The surface in question is a stretch of β-strands, with neighboring loops and part of a helix, on a BrnT family toxin from a Chloroflexota bacterium. The binder is a 124-residue nanobody. All structures and outcomes here are computed predictions, with nothing measured at the bench.

Target: MEFEWDGNKRRINLQKHGLDFADAYQAFTKDAFIIADDREDYGEDRYILLGPMRERIVVIVFTVRDDVIRVISMRQANKRERKSYVQRRYGTNR

Starting nanobody: QVQLVESGGGLVQAGDSLRVSCAGSGFTFRVAGLGWFRQAPGKEREFVASINFNGDTKYADSVRGRFTISRDNAESMMYLQMNSLKPEDTAVYYCAAGGGFLGALTEPEEYAYWGQGTQVTVSS

A model of the two together, with the target as the first chain:
């Protein structure tokens, strides 16, 4: 699986969130949850990953180009997102 | 709009090998979790194998070591290589796609899209 990103966005994201796009591959596992990102019209298909990376839950916005995952942003999940992840992964079917 | 089309089924002898294929279209194949299920006459549909977007696999105990699931993201194809076939493997084989999680999904309810099935018959 191959990953790519814009170098300037990688630098800004690292400064802002303390997370390096180069580590994003660690979150693309069986425990990750992916949905379409339709919050805006981006002119391309975008996706949101919510999943564990080491000892944290991360949120990664990405697209797929020619079978390469292009990372757009990466941050820690907030409290609501972590709760949603736990509920989706381990919750009841009510 | 979403389509999954199985092919490659047929009649074989016990001990033979067979490869079934699944062509996917109308969705982002690259990030989908994929699976094979089978249904013998009078039985419920059962899990055979699954593969997540990252290539991690899971197998039912009854096929482990004999069957191999794989995916070709460039061609939007999933495969099931079935070796050392037994009469008990006789079933309609279905490919499935979707779900929210990238994990190796084993429950039919976790898949959003299904193919029409391809018959595999193993004679003794």
């Amino acid at each position: 699986m191959e990953f790519e990103w814009d170098g300037n966005k990688r630098r800004i994201n690292l400064q802002k969130h303390g997370l390096d796009f180069a580590d994003a591959y660690q979150a693309f596992t069986k425990d990750a949850f992916i949905i379409a990102d339709d919050r805006e019209d981006y002119g391309e298909d975008r996706y949101i990953l919510l999943g564990p990376m080491r000892e944290r839950i991360v949120v990664i916005v990405f697209t797929v180009r020619d079978d390469v995952i292009r990372v757009i942003s990466m941050r820690q999940a907030n409290k609501r997102e972590r709760k949603s992840y736990v509920q989706r992964r381990y919750g009841t079917n009510r | 709009q979403v389509q999954l089309v199985e092919s490659g089924g047929g009649l074989v002898q016990a001990g033979d090998s067979l490869r079934v294929s699944c062509a996917g279209s109308g969705f982002t194949f690259r990030v989908a979790g994929l699976g094979w299920f089978r249904q013998a006459p009078g039985k419920e549909r059962e899990f055979v194998a699954s593969i997540n977007f990252n290539g991690d696999t899971k197998y039912a105990d009854s096929v482990r070591g004999r069957f191999t699931i794989s995916r070709d993201n460039a061609e939007s194809m999933m495969y099931l290589q079935m070796n050392s076939l037994k009469p008990e493997d006789t079933a309609v084989y279905y490919c499935a796609a979707g779900g929210g999680f990238l994990g190796a999904l084993t429950e039919p309810e976790e898949y959003a899209y299904w193919g029409q099935g391809t018959q595999v018959t193993v004679s003794s």

Numbering runs sequentially along each chain and follows no antibody scheme. Each trial makes replacements in the baseline, meaning the best nanobody so far.

Trial 1 combines p.Thr28Leu in CDR1 with p.Phe101Tyr in CDR3. The starting design cannot be placed reliably on the target, so neither old residue has assignable contacts. Next to the baseline, the variant is predicted to bind worse. Its placement is also uncertain, leaving no structural explanation.

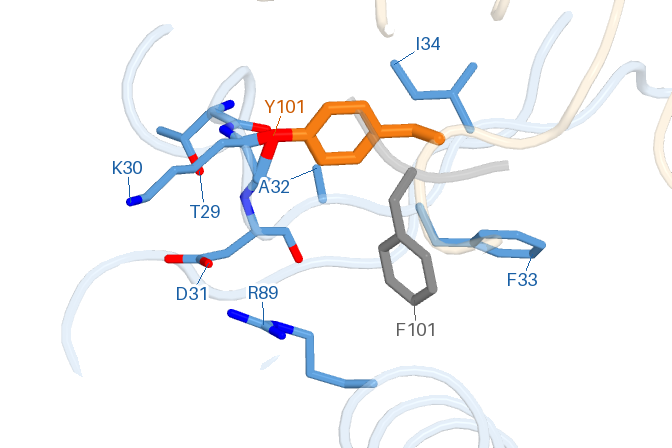
Replacement p.Phe101Tyr near target Ala32, Phe33 and Arg89, with the old side chain gray, the new one orange and target residues blue. In every panel, a dashed line is a polar contact in that particular model; some don't hold up in repeat predictions, and the text doesn't count them.

Trial 2 changes the same two unplaced residues through p.Thr28Pro and p.Phe101Trp. One would expect this variant to bind more tightly, and it becomes the baseline. A defined pose appears, with Pro28 against target Tyr47 and Trp101 against target Asp31, Ala32, Phe33, Tyr85, Arg88 and Arg89. The broad indole plausibly bridges loop, strand and helix while proline stiffens CDR1, but their contributions cannot be separated.

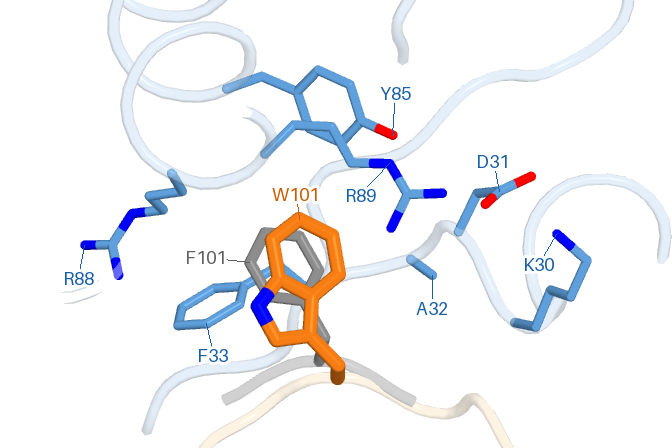
Replacement p.Phe101Trp among target Phe33, Tyr85, Arg88 and Arg89.

Trial 3 makes p.Asn54Leu in CDR2, where asparagine only grazes target Met1. The replacement is predicted to favor binding and is kept. Leucine packs against Met1, probably a better match for that nonpolar side chain. Nearby contacts shift: binder Arg30 and Val31 gain target Tyr47, and Pro28 moves from Tyr47 to target Ala36. Binder Arg30 and Phe53 stop packing against target Asp67 and Met1, respectively.

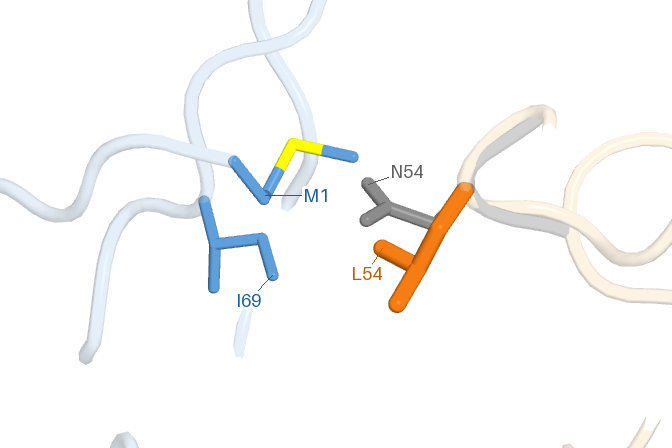
Replacement p.Asn54Leu near target Met1 and Ile69, with the old binder overlaid on the new pose.

Trial 4 applies p.Phe53Ala to a CDR2 ring resting on target Phe28 and Ile34. Next to the baseline, modelled binding is far worse. No dependable pose remains, suggesting that a methyl group is too small to cover this hydrophobic patch.

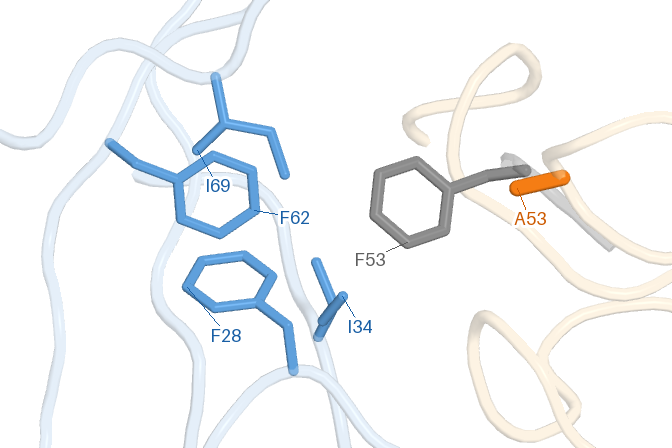
Replacement p.Phe53Ala facing target Phe28, Ile34, Phe62 and Ile69.

Trial 5 tests p.Arg30Glu in CDR1. The arginine lies against target Tyr47 and Val64 and forms a salt bridge with target Asp67. One would expect weaker binding from this variant. Glutamate keeps contact with Tyr47 and hydrogen-bonds to it, and binder Leu102 gains target Lys30. However, the salt bridge is gone and the new carboxylate sits near target Asp45, so unfavorable electrostatics may outweigh those gains.

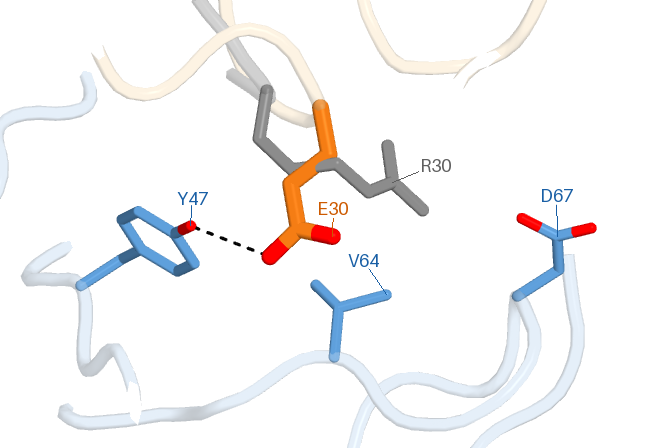
Replacement p.Arg30Glu beside target Tyr47, Val64 and Asp67.

Trial 6 returns to the ring on target Phe28 and Ile34 with p.Phe53Met. Applied to the baseline, it favors predicted binding and is carried forward. Methionine touches target Ile34, Phe62 and Ile69, so a flexible nonpolar chain may fit between these strand residues better than a rigid ring. Meanwhile binder Leu102 picks up target Lys30, and binder Arg30 leaves target Tyr47.

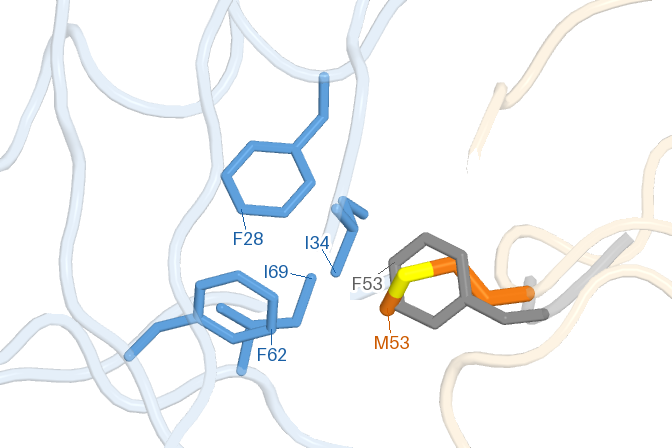
Replacement p.Phe53Met with target Phe28, Ile34, Phe62 and Ile69.

Trial 7 pairs p.Trp101Tyr with p.Leu102Met. Trp101 reaches from the target's Asp31–Phe33 segment to its helix. Leu102 contacts target Phe28, Thr29, Lys30, Ala32 and Ile34, and shares a backbone hydrogen bond with Ala32. The variant is predicted to bind far worse than the baseline. Tyr101 loses the helix and merely brushes target Thr29 and Ala32–Ile34, while Met102 retains only target Phe28. The CDR3 grip appears to loosen, though either replacement could be responsible.

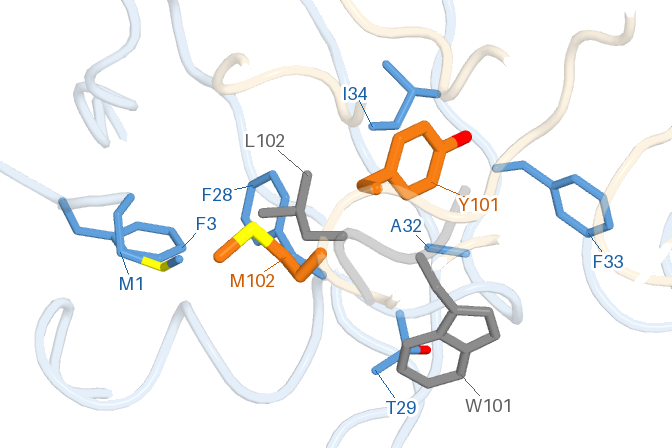
Replacements p.Trp101Tyr and p.Leu102Met near target Phe28, Ala32 and Phe33, with the old binder overlaid on the new pose.

Trial 8 exchanges the leucine on target Met1 for its isomer, p.Leu54Ile. One would expect the variant to bind more weakly. Isoleucine still reaches Met1, but binder Leu102 loses target Lys30. Branching nearer the backbone may shift the fit, although the contacts say little about why.

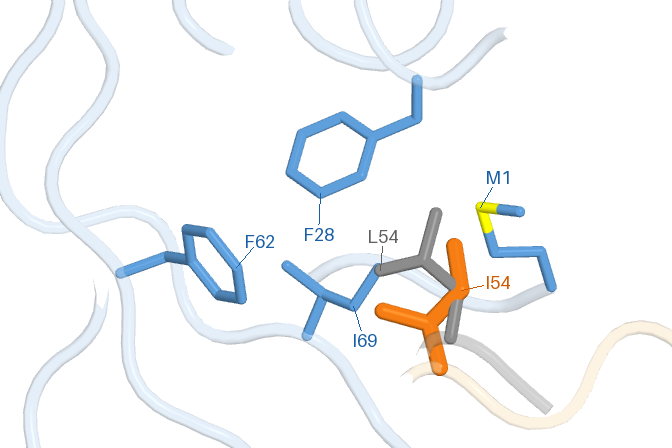
Replacement p.Leu54Ile near target Met1 and Phe28, with the old binder overlaid on the new pose.

Trial 9 introduces p.Gly103Met at a CDR3 glycine whose backbone hydrogen-bonds to that of target Lys30. The replacement is computed to disfavor binding. Methionine leans on that lysine, but the hydrogen bond disappears. Glycine may permit a backbone geometry that methionine adopts less easily.

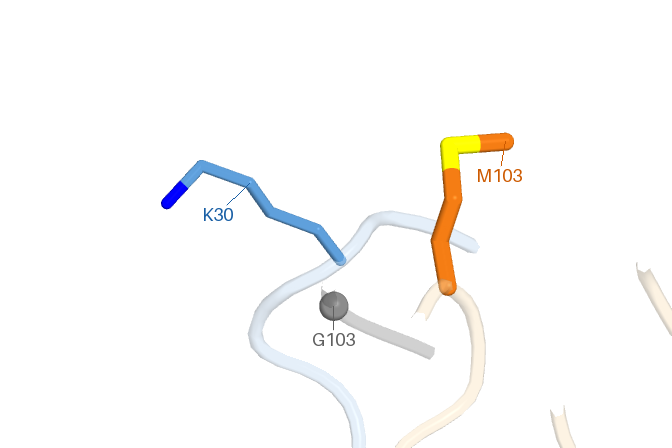
Replacement p.Gly103Met beside target Lys30.

Trial 10 combines p.Pro28Ile and p.Trp101Arg. In this baseline the proline touches target Tyr47, and the tryptophan lies between target Phe33 and the helix. Predicted binding is far worse, and the variant has no trustworthy pose. Arginine would bring positive charge toward target Arg88 and Arg89, a plausible penalty, but losing the proline may also matter.

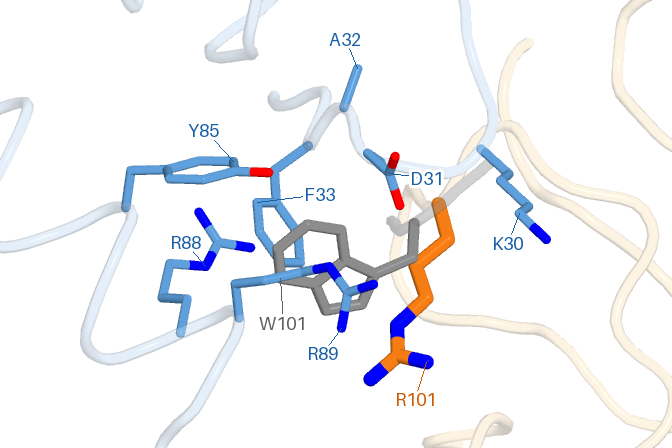
Replacement p.Trp101Arg among target Phe33, Tyr85, Arg88 and Arg89.

Trial 11 makes p.Leu54Glu and p.Gly100Lys. Leu54 rests on target Met1, while Gly100 shares a backbone hydrogen bond with target Ile34. One would expect much weaker binding, and the nanobody can no longer be placed with confidence. Charge at a nonpolar contact, crowding beside the paired backbones, or both could explain this.

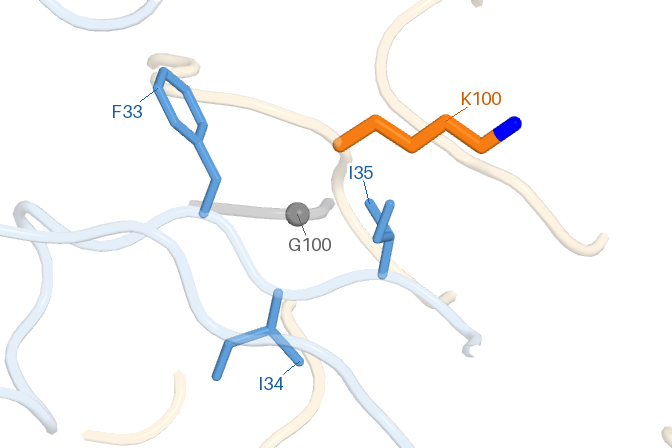
Replacement p.Gly100Lys alongside target Phe33, Ile34 and Ile35.

Trial 12 pairs p.Arg30Lys with p.Leu102Ile. Arg30 touches target Val64 and forms the salt bridge to Asp67, while Leu102 sits against target Phe28, Thr29, Lys30, Ala32 and Ile34. Together the replacements strongly favor predicted binding, and both enter the baseline. Binder Lys30 keeps Val64 without the salt bridge, and the nanobody's framework Asn73 now hydrogen-bonds to target Asp67. Ile102 retains all of leucine's partners and the backbone bond to Ala32. Snugger packing or the new hydrogen bond might help, but the contacts do not clearly explain so large a gain, and neither replacement can be credited alone.

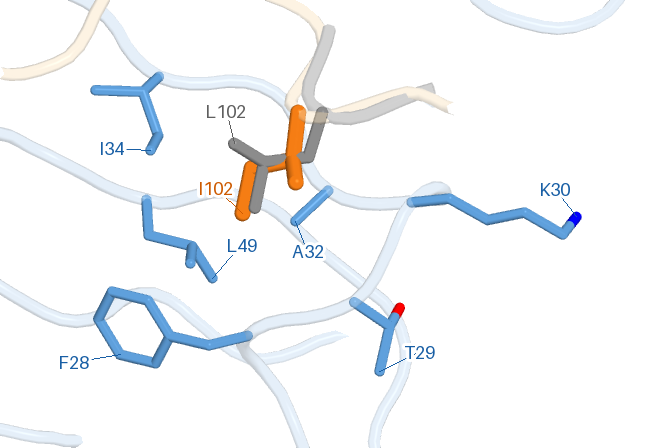
Replacement p.Leu102Ile against target Phe28, Lys30, Ala32 and Ile34.

Trial 13 tests p.Leu54Trp, with the leucine now touching target Met1 and Phe28. Next to the baseline, the variant is modelled to bind far worse. Tryptophan keeps both partners, but binder Met53 loses target Phe28, Ile34 and Ile69. The bulky ring seems to pry its neighbor off the hydrophobic patch.

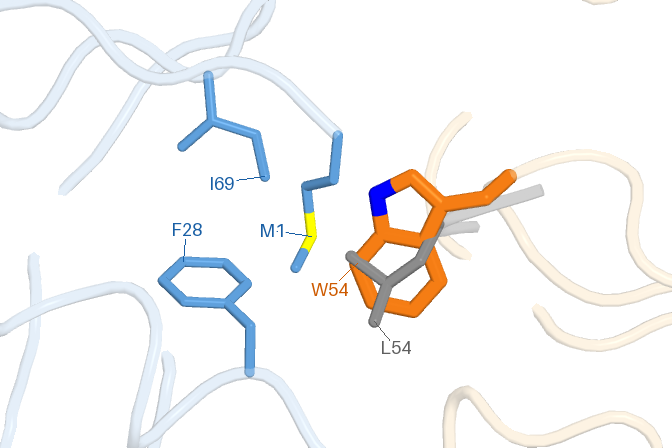
Replacement p.Leu54Trp near target Met1, Phe28 and Ile69.

Trial 14 applies p.Gly100Phe to the glycine paired with the backbone of target Ile34. One would expect this variant to bind more weakly. The hydrogen bond survives and the ring gains no contact. The cause is unclear, though the loop may prefer glycine's conformational freedom.

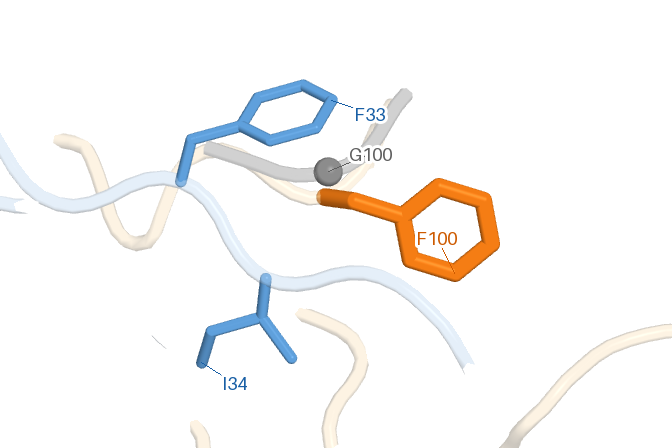
Replacement p.Gly100Phe beside target Phe33 and Ile34.

Trial 15 combines p.Leu54Trp with p.Glu109Gly. Leu54 contacts target Met1 and Phe28, whereas Glu109 in CDR3 has no consistent target partner. The pair strongly disfavors computed binding. Gly109 also lacks a steady partner. Trp54 adds target Thr29, but binder Met53 loses target Ile34 and Ile69, and binder Asn73 loses its bond to target Asp67. Given trial 13, tryptophan is the likelier cause.

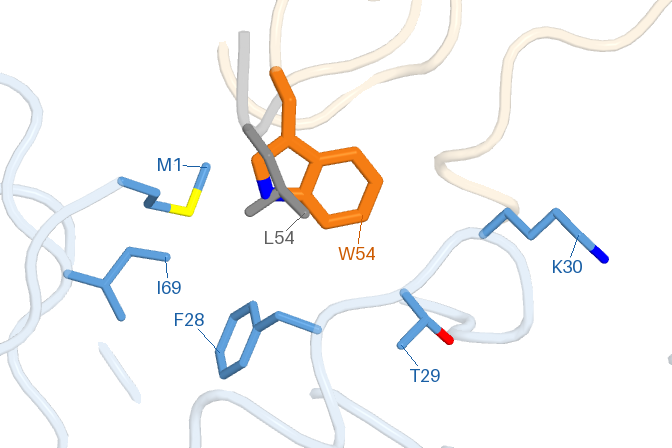
Replacement p.Leu54Trp with target Met1, Phe28 and Thr29.

Trial 16 makes p.Met53Arg and p.Ile102Asn. Met53 covers target Phe28, Ile34, Phe62 and Ile69, and Ile102 shares Phe28 and Ile34 while holding the adjoining loop. The variant is predicted to bind far worse than the baseline and has no reliable pose. Polar groups probably pay a desolvation cost on this greasy surface, although the two effects are not separable.

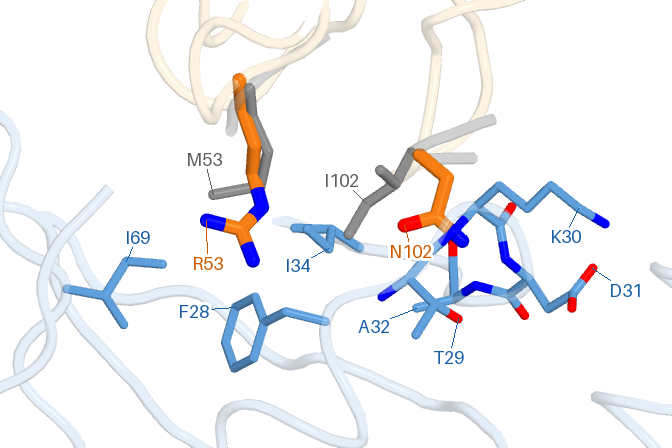
Replacements p.Met53Arg and p.Ile102Asn near target Phe28, Ile34 and Ile69, with the variant overlaid on the earlier pose.

Trial 17 tests p.Ile102Tyr, where isoleucine meets target Phe28–Lys30, Ala32 and Ile34. One would expect far weaker binding. The placement becomes uncertain, perhaps because a long ring with a polar tip cannot fit a site that accepts leucine and isoleucine.

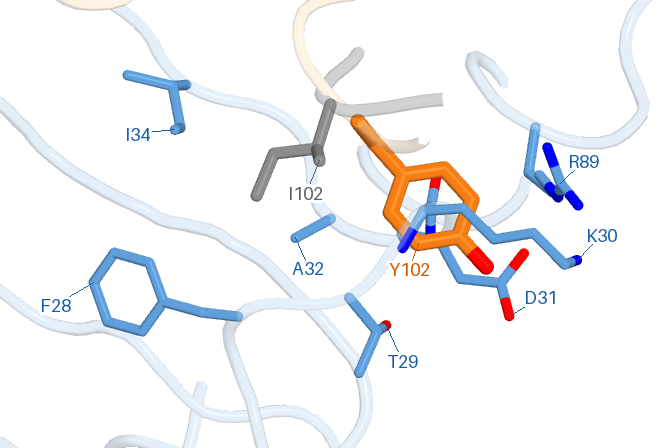
Replacement p.Ile102Tyr near target Phe28, Ala32 and Ile34, with the variant overlaid on the earlier pose.

The best design overall comes from trial 12 and is predicted to bind far better than the start, with a confidently modelled interface. It carries p.Thr28Pro, p.Arg30Lys, p.Phe53Met, p.Asn54Leu, p.Phe101Trp and p.Leu102Ile.

Final nanobody: QVQLVESGGGLVQAGDSLRVSCAGSGFPFKVAGLGWFRQAPGKEREFVASINMLGDTKYADSVRGRFTISRDNAESMMYLQMNSLKPEDTAVYYCAAGGGWIGALTEPEEYAYWGQGTQVTVSS

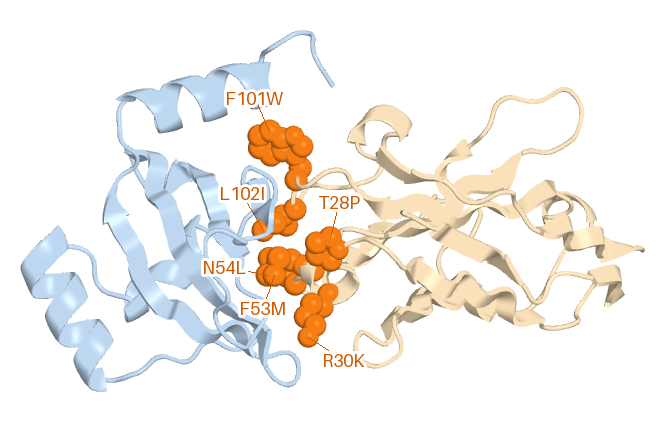
The final complex, with the target pale blue, the binder pale orange and side chains that differ from the start as orange spheres.

For this target, the predictions favor a CDR3 that pairs backbone to backbone with target Lys30, Ala32 and Ile34. Within it they favor glycines at binder positions 100 and 103, tryptophan at 101 reaching the target helix, and a branched aliphatic residue such as isoleucine at 102. In CDR2 they favor flexible, nonpolar methionine at 53 over target Phe28, Ile34, Phe62 and Ile69, with leucine at 54 against target Met1. Binder Pro28 and Val31 cover target Tyr47, binder Lys30 meets target Val64, and binder Asn73 gives target Asp67 a polar partner, although none of these is tested alone.

On the binder, the predictions argue against glutamate at 30, alanine at 53, isoleucine or tryptophan at 54, tyrosine at 102, and large side chains in place of either glycine. Charged or polar residues at the hydrophobic contacts also look unfavorable, though that evidence comes mostly from paired replacements.